The target is a STAS domain-containing protein from Streptomyces: MLLVVRGHADQAAMDVLSDVIWQHTAGYRPTVLVDLRDVESIDRRALDPLLHAALRLYTSGGNIGLIAPSEPVRDVVARTGTAPLLPAYDDADCALKDLAERSPAHRR

The starting design is a 90-residue minibinder: MSIEEEVLKELEELFKKYGLDFDALRKFLEELFKKYPDKKPPYLIIIEYGPNPDEVELKIIGAGGSIGMVTYRVKPEVAEKISDILSKLN

Folding the sequences together gives this model.
């Protein structure tokens, strides 16, 4: 599943994104790609809904990857110590290859 | 003509061309513009690519939750055109 996200990523908007991810985690071992190329920045608190979605995916055997997050977005993820839960990739093909290699035992 | 009026006009023309109902998005955008008259209005777009290659789900979400959201199921190229028009607000 690919989600392309654009614009202003406040907590209320990111709660909707988390709900969208949740609607699609009913599958066995879902792979979710979130393209953040067009999100210029993210508030630290707005990251929480995405982290919650990532944790739910990992507990169900799924995985999540971020596509092309901006440097400010990468900095927020790094500063919160959550980069292993939200791996970043340059494109979807790279993400799919890496996530497939990590499956099924564990993820980062 | 203001950038907000230009965006509303272009979206109305696009929605008419594709037979889409503009009323919900118009109300959403008018409320967004009223709330943020002197700023770039904060909103988020989510485009969900599903198993059907001919259809995406487009959500447009206003900041602060109080404005709500609108959802469309459209062809990918229509979702991109909507996104491109909205990007003039950035």
């Amino acid at each position: 599943m690919l989600l392309v996200v654009r614009g202003h990523a406040d907590q209320a908007a990111m709660d909707v994104l988390s709900d969208v991810i949740w609607q699609h985690t009913a599958g066995y071992r879902p792979t979710v790609l979130v393209d953040l190329r067009d999100v210029e920045s993210i508030d630290r608190r707005a990251l929480d809904p995405l982290l919650h979605a990532a944790l739910r995916l990992y507990t169900s055997g799924g995985n999540i990857g971020l596509i092309a997050p901006s440097e400010p977005v990468r900095d927020v993820v790094a500063r919160t110590g959550t980069a292993p839960l939200l791996p970043a990739y340059d494109d979807a093909d790279c993400a799919l290859k890496d996530l497939a290699e990590r499956s099924p035992a564990h993820r980062r | 003509m203001s950038i907000e009026e230009e965006v509303l006009k272009e979206l109305e023309e696009l929605f008419k061309k594709y037979g889409l109902d503009f009323d919900a998005l118009r109300k959403f955008l008018e409320e967004l513009f009223k709330k943020y008259p002197d700023k770039k209005p904060p909103y988020l777009i989510i485009i969900e690519y599903g198993p059907n290659p001919d259809e995406v789900e487009l959500k447009i979400i206003g900041a602060g939750g109080s404005i709500g959201m609108v959802t469309y199921r459209v062809k990918p190229e229509v979702a991109e055109k909507i996104s491109d028009i909205l990007s003039k607000l950035n």

The site combines the target's N-terminal strand (M1 to R6), the following loop (G7, H8, D10) and a helical face (A12, A13, V16, L17, V20, H24). The binder lays its first strand alongside the target's, with backbone hydrogen bonds from binder Y43, I45, I47 and Y49 to target H8, R6, V4 and L2, respectively. Every structure and every effect on binding described here is computed, not measured. Each step tests a substitution in the baseline, the best design so far.

What does Y49Q do at the end of the binder's first strand? The tyrosine rests against target L2 and V4, besides making its backbone bond to L2.

Result: The substitution is predicted to diminish binding sharply. Q49 holds no lasting contact, and a new one between binder Y43 and target G7 does not compensate. Glutamine is probably too polar and flexible to cover these hydrophobic side chains.

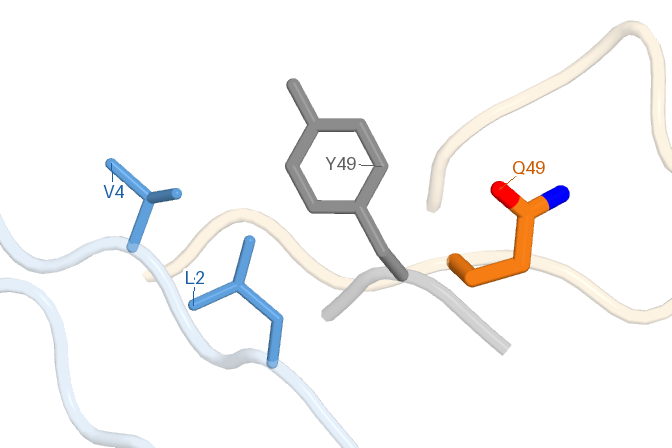
Y49Q beside target L2 and V4, with the old side chain gray, the new one orange and target residues blue. Throughout, dashed lines are the polar contacts of just the one model drawn; the description keeps to bonds found in a majority of the models.

How does a long, positive side chain fare with A63R? The alanine sits in a binder loop and only grazes target H8 and D10.

Result: Predicted binding weakens. Arginine forms no salt bridge with D10 and still only grazes the same residues, while binder P42 loses its contact with H8. The added bulk may disturb the fit around the target's loop.

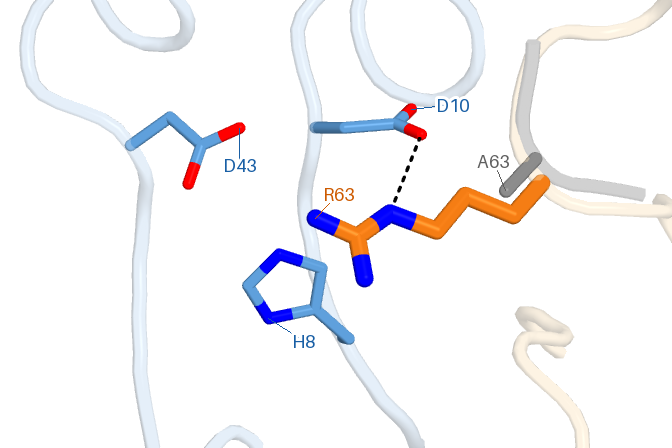
A63R with target H8, D10 and D43.

What happens when I47V trims one carbon from the first strand? The isoleucine's backbone is hydrogen-bonded to target V4.

Result: The trim is predicted to diminish binding. The backbone bond survives, but target R6 trades its hydrogen bond with binder S83 for a salt bridge with binder D84. The smaller side chain may let the binder's third helix settle differently, though the contacts do not clearly explain the loss.

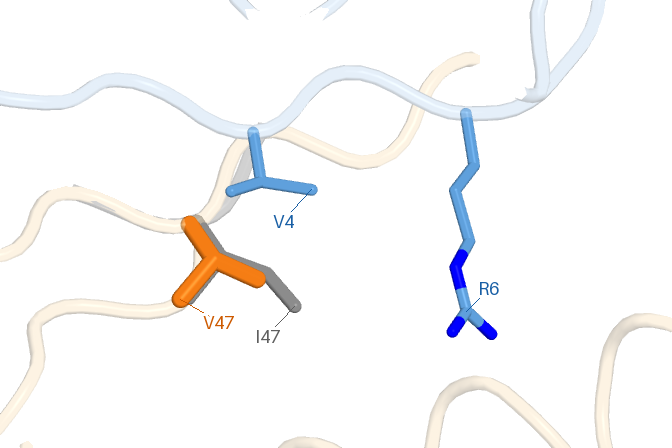
I47V with target V4 and R6.

What about shortening another strand residue, with L44A? The leucine lies against target V5, G7, H8, A9 and A13.

Result: L44A is predicted to boost binding and joins the baseline. Alanine merely brushes target R6, H8 and A13, and a hydrogen bond appears between binder N90 and target E40. Leucine may have been crowding the place where the target's strand turns toward its helix, so touching many residues need not mean fitting well.

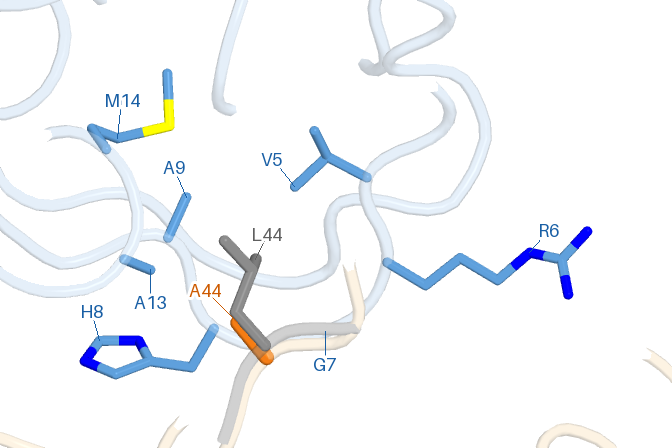
L44A with target V5 through A9, A13 and M14.

How does lysine compare with tyrosine in Y49K? The baseline, now carrying A44, still has Y49 against target L2 and V4.

Result: Modelled binding falls steeply. K49 has no stable contact and the binder adopts another pose. A charged, flexible chain seems a poor stand-in for a ring on this nonpolar patch.

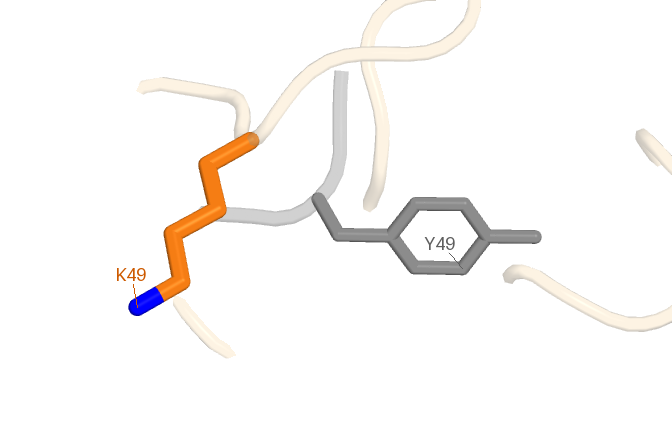
Y49K, with the old binder overlaid on the new pose and no target residue near enough to draw.

What does G50N do one position along? This loop glycine has no consistent contact with the target.

Result: Predicted binding is essentially unchanged, and G50 stays. Asparagine finds no partner either. The bond from binder N90 to target E40 disappears at no evident cost, which suggests it was not the main source of the L44A gain.

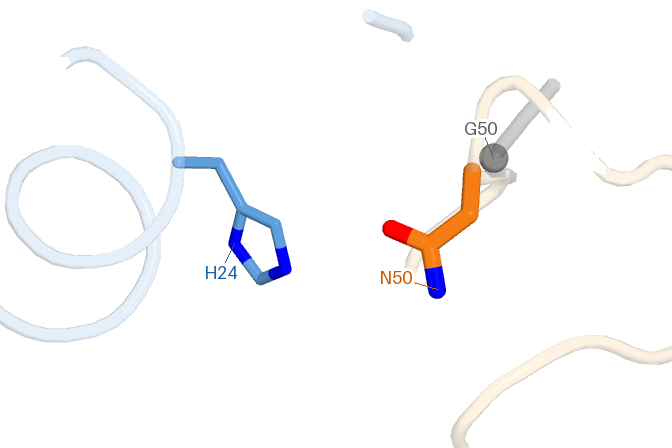
G50N with target H24.

Does side-chain branching matter in I61L? The isoleucine, on the binder's second strand, leans on V16 in the target's helix.

Result: The swap is predicted to leave binding about where it was, so I61 remains. Leucine keeps V16 and also reaches A13. Either hydrophobic shape apparently suits this surface, and the extra contact brings no clear benefit.

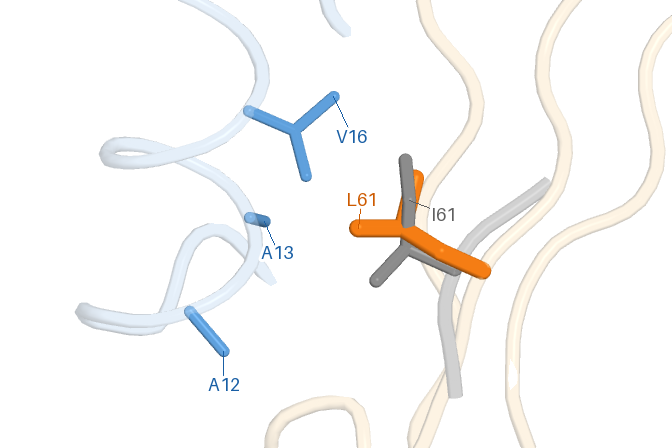
I61L with target A12, A13 and V16.

What does A44E do beside the target's loop? The alanine makes only light contact with target R6, H8 and A13.

Result: A large drop in binding is predicted. Glutamate presses against H8 and A13 and brings its negative charge close to target D10. Binder P42 loses H8, and the backbone bonds from binder Y43 to H8 and binder G64 to D10 both break. Crowding and charge repulsion probably combine to pry this end open.

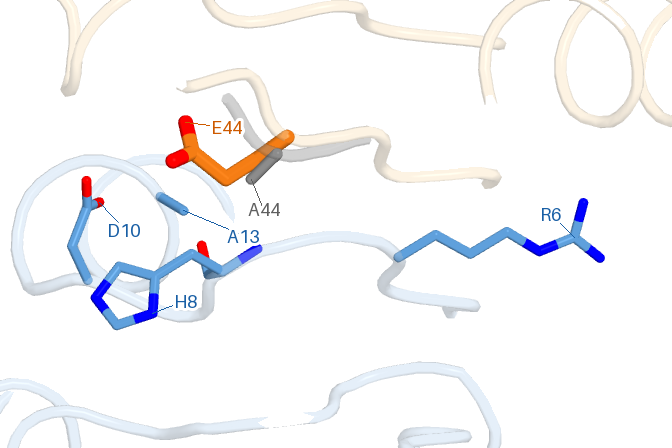
A44E with target R6, H8, D10 and A13.

What follows when G64L gives a loop glycine a side chain? In the baseline, G64 makes a backbone hydrogen bond to target D10.

Result: Computed binding holds roughly level, and the glycine is kept. Leucine loses the bond and makes no lasting contact in its place, so that bond appears dispensable on its own.

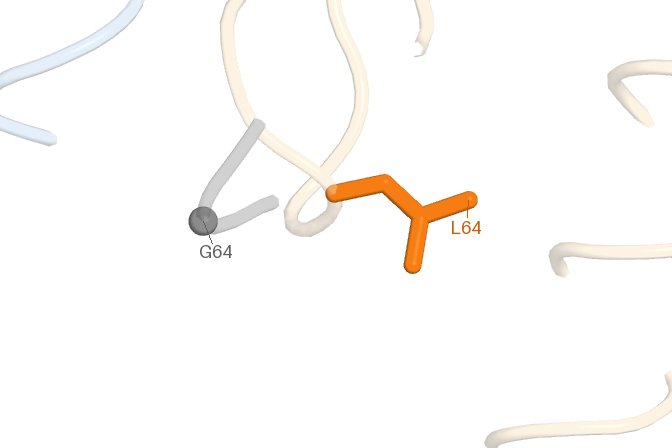
G64L, with the old binder overlaid on the new pose and no target residue near enough to draw.

How does an aromatic ring behave in I47Y? The isoleucine's contact is its backbone bond to target V4.

Result: Tyrosine is predicted to diminish binding severely. It keeps the backbone bond, lies against target V4 and R6, and hydrogen-bonds to R6, while binder N90 loses target E40. Those mostly added contacts do not explain the drop. Since valine also fares poorly, the space here may be closely matched to isoleucine.

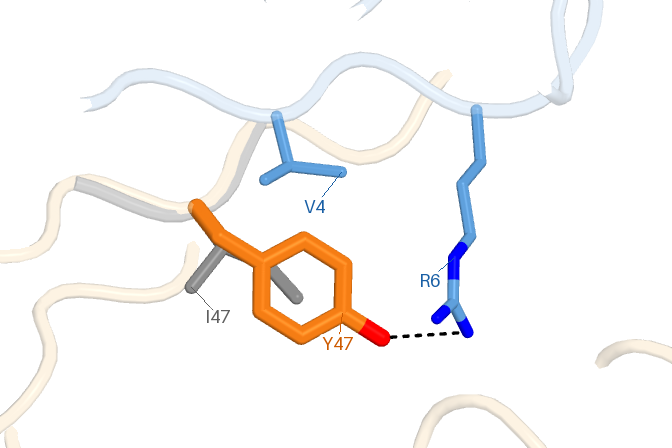
I47Y with target V4 and R6.

What does a negative charge do in Y49E? The tyrosine it replaces covers target L2 and V4.

Result: Binding is predicted to be far weaker. E49 makes no persistent contact, and the binder sits in a different pose. With lysine and glutamine behaving similarly, the likely problem is the loss of tyrosine's packing, whatever the replacement's charge.

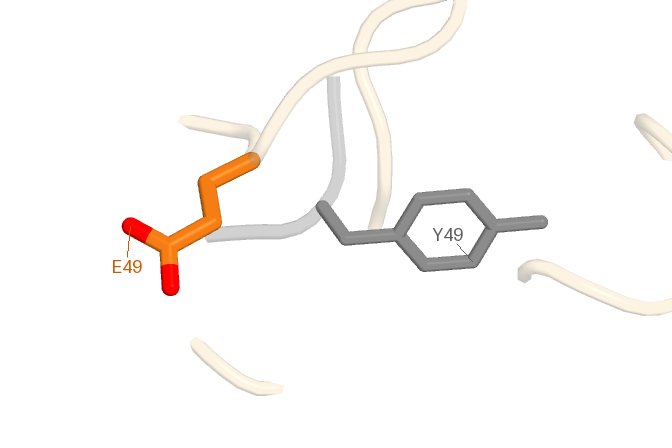
Y49E, with the old binder overlaid on the new pose and no target residue near enough to draw.

What is the effect of G62N on the binder's second strand? This glycine makes only glancing contact with target D10.

Result: Predicted binding suffers badly. The pose changes, leaving asparagine just within reach of target V16. Glycine may supply clearance or a backbone shape that asparagine cannot, so even a residue with little contact can matter.

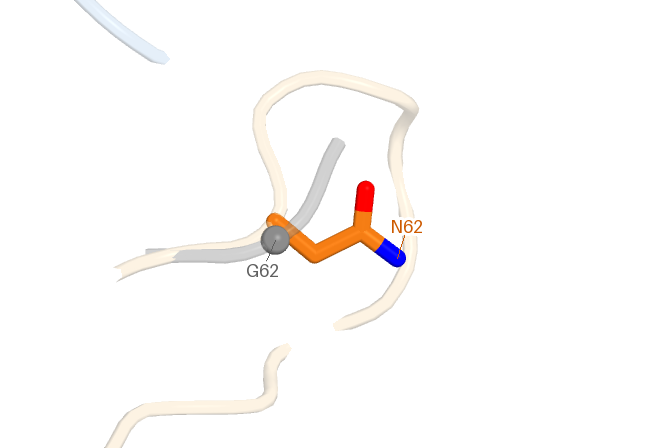
G62N, with the old binder overlaid on the new pose and no target residue near enough to draw.

How much does a single hydroxyl matter in Y49F? The tyrosine meets target L2 and V4 and is backbone-bonded to L2.

Result: Even this conservative substitution is predicted to diminish binding greatly. Phenylalanine only skims L2, without the backbone bond or the V4 contact. Hydrophobicity alone is therefore not enough. The hydroxyl may help hold the ring in place, but the contacts show no target partner for it.

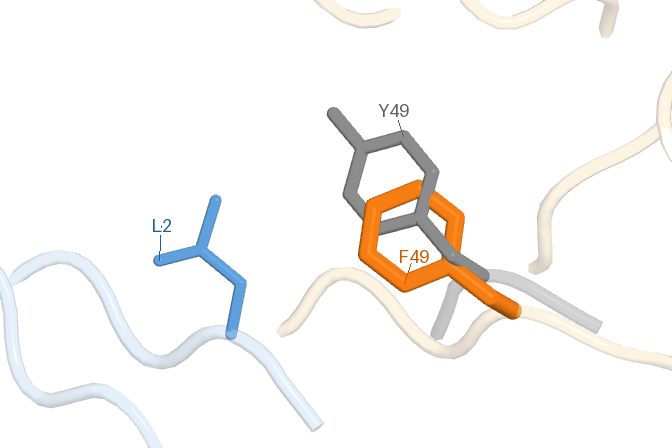
Y49F, with the old binder overlaid on the new pose and target L2 shown.

What does a ring do in the loop, with G64Y? The glycine reaches target D10 through its backbone.

Result: The prediction is for weaker binding. Tyrosine keeps that bond and settles against target H8 and D10, but binder P42 loses H8, as it did with A63R. Leucine, which stayed clear of the target, was tolerated, so the cost may come from intruding on H8 rather than from size alone.

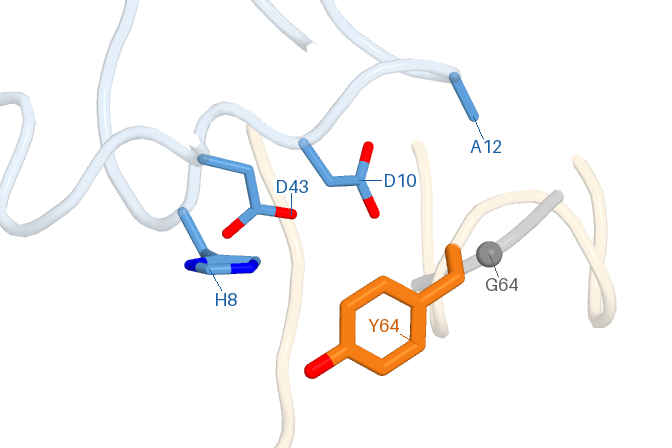
G64Y with target H8, D10, A12 and D43.

What happens when E48V removes a charge from the first strand? The glutamate lies against target L3, V20 and H24 and hydrogen-bonds to H24.

Result: Valine is predicted to boost binding, and it enters the baseline alongside A44. It gives up H24 but keeps L3 and V20. A nonpolar, strand-favoring residue probably suits those neighbors better than a carboxylate that must shed water to sit there, enough to outweigh the lost hydrogen bond.

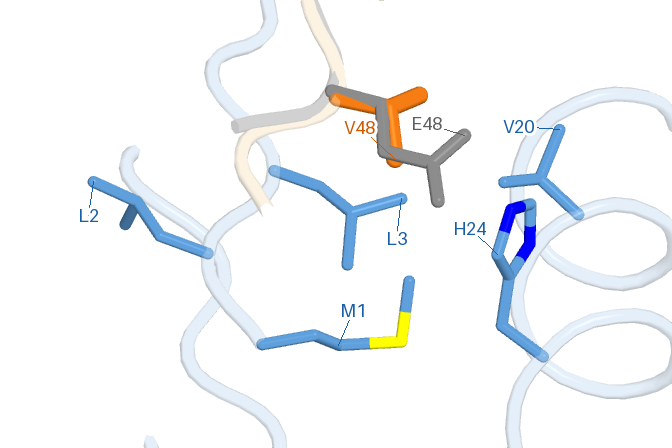
E48V with target M1, L2, L3, V20 and H24.

What does reversing a charge do in E80R? The glutamate, on the binder's third helix, forms a salt bridge with target R6.

Result: The reversal is predicted to diminish binding. R80 has no enduring contact with the target. The likely cause is the lost salt bridge, with a positive side chain now standing where R6 had a negative partner.

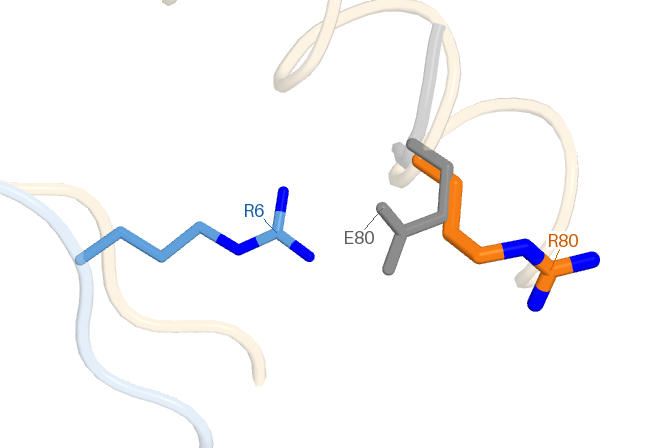
E80R with target R6.

The best design overall is L44A/E48V, which has a confidently modelled interface and is predicted to bind far better than the start: MSIEEEVLKELEELFKKYGLDFDALRKFLEELFKKYPDKKPPYAIIIVYGPNPDEVELKIIGAGGSIGMVTYRVKPEVAEKISDILSKLN

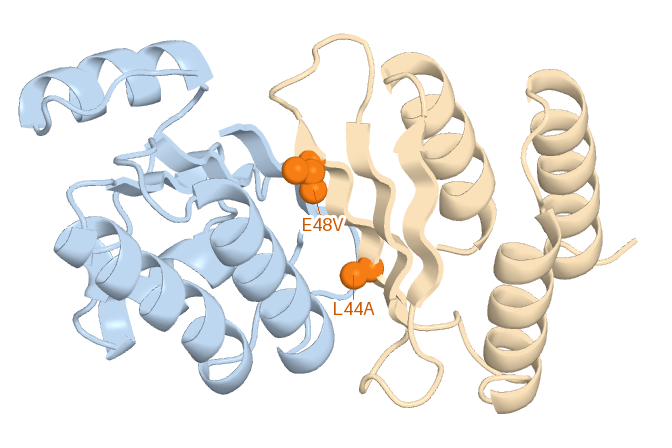
The final complex, with the target pale blue, the binder pale orange and the substituted side chains as orange spheres.

The predictions favor a binder that pairs its strand with the target's, through the backbones of Y43, I45, I47 and Y49. Position 49 needs tyrosine over target L2 and V4, with none of the tested replacements coming close, and position 47 prefers isoleucine to both valine and tyrosine. Facing the target's helix, the models favor nonpolar side chains: V48 against target L3 and V20, I46 against V16 and L17, and isoleucine or leucine at 61 against V16. Binder K59 and M69 also meet that helix, though neither was varied. Target R6 is best served by an acidic partner at binder position 80, accompanied by a hydrogen bond from S83.

Around target H8 and D10, the predictions favor leaving room, with alanine at binder position 44, glycine at 62, and a 63–64 loop that lets P42 stay against H8. They argue against an acid at 44 near D10, a positive charge at 80 near R6, and enlarging a side chain simply to add contacts.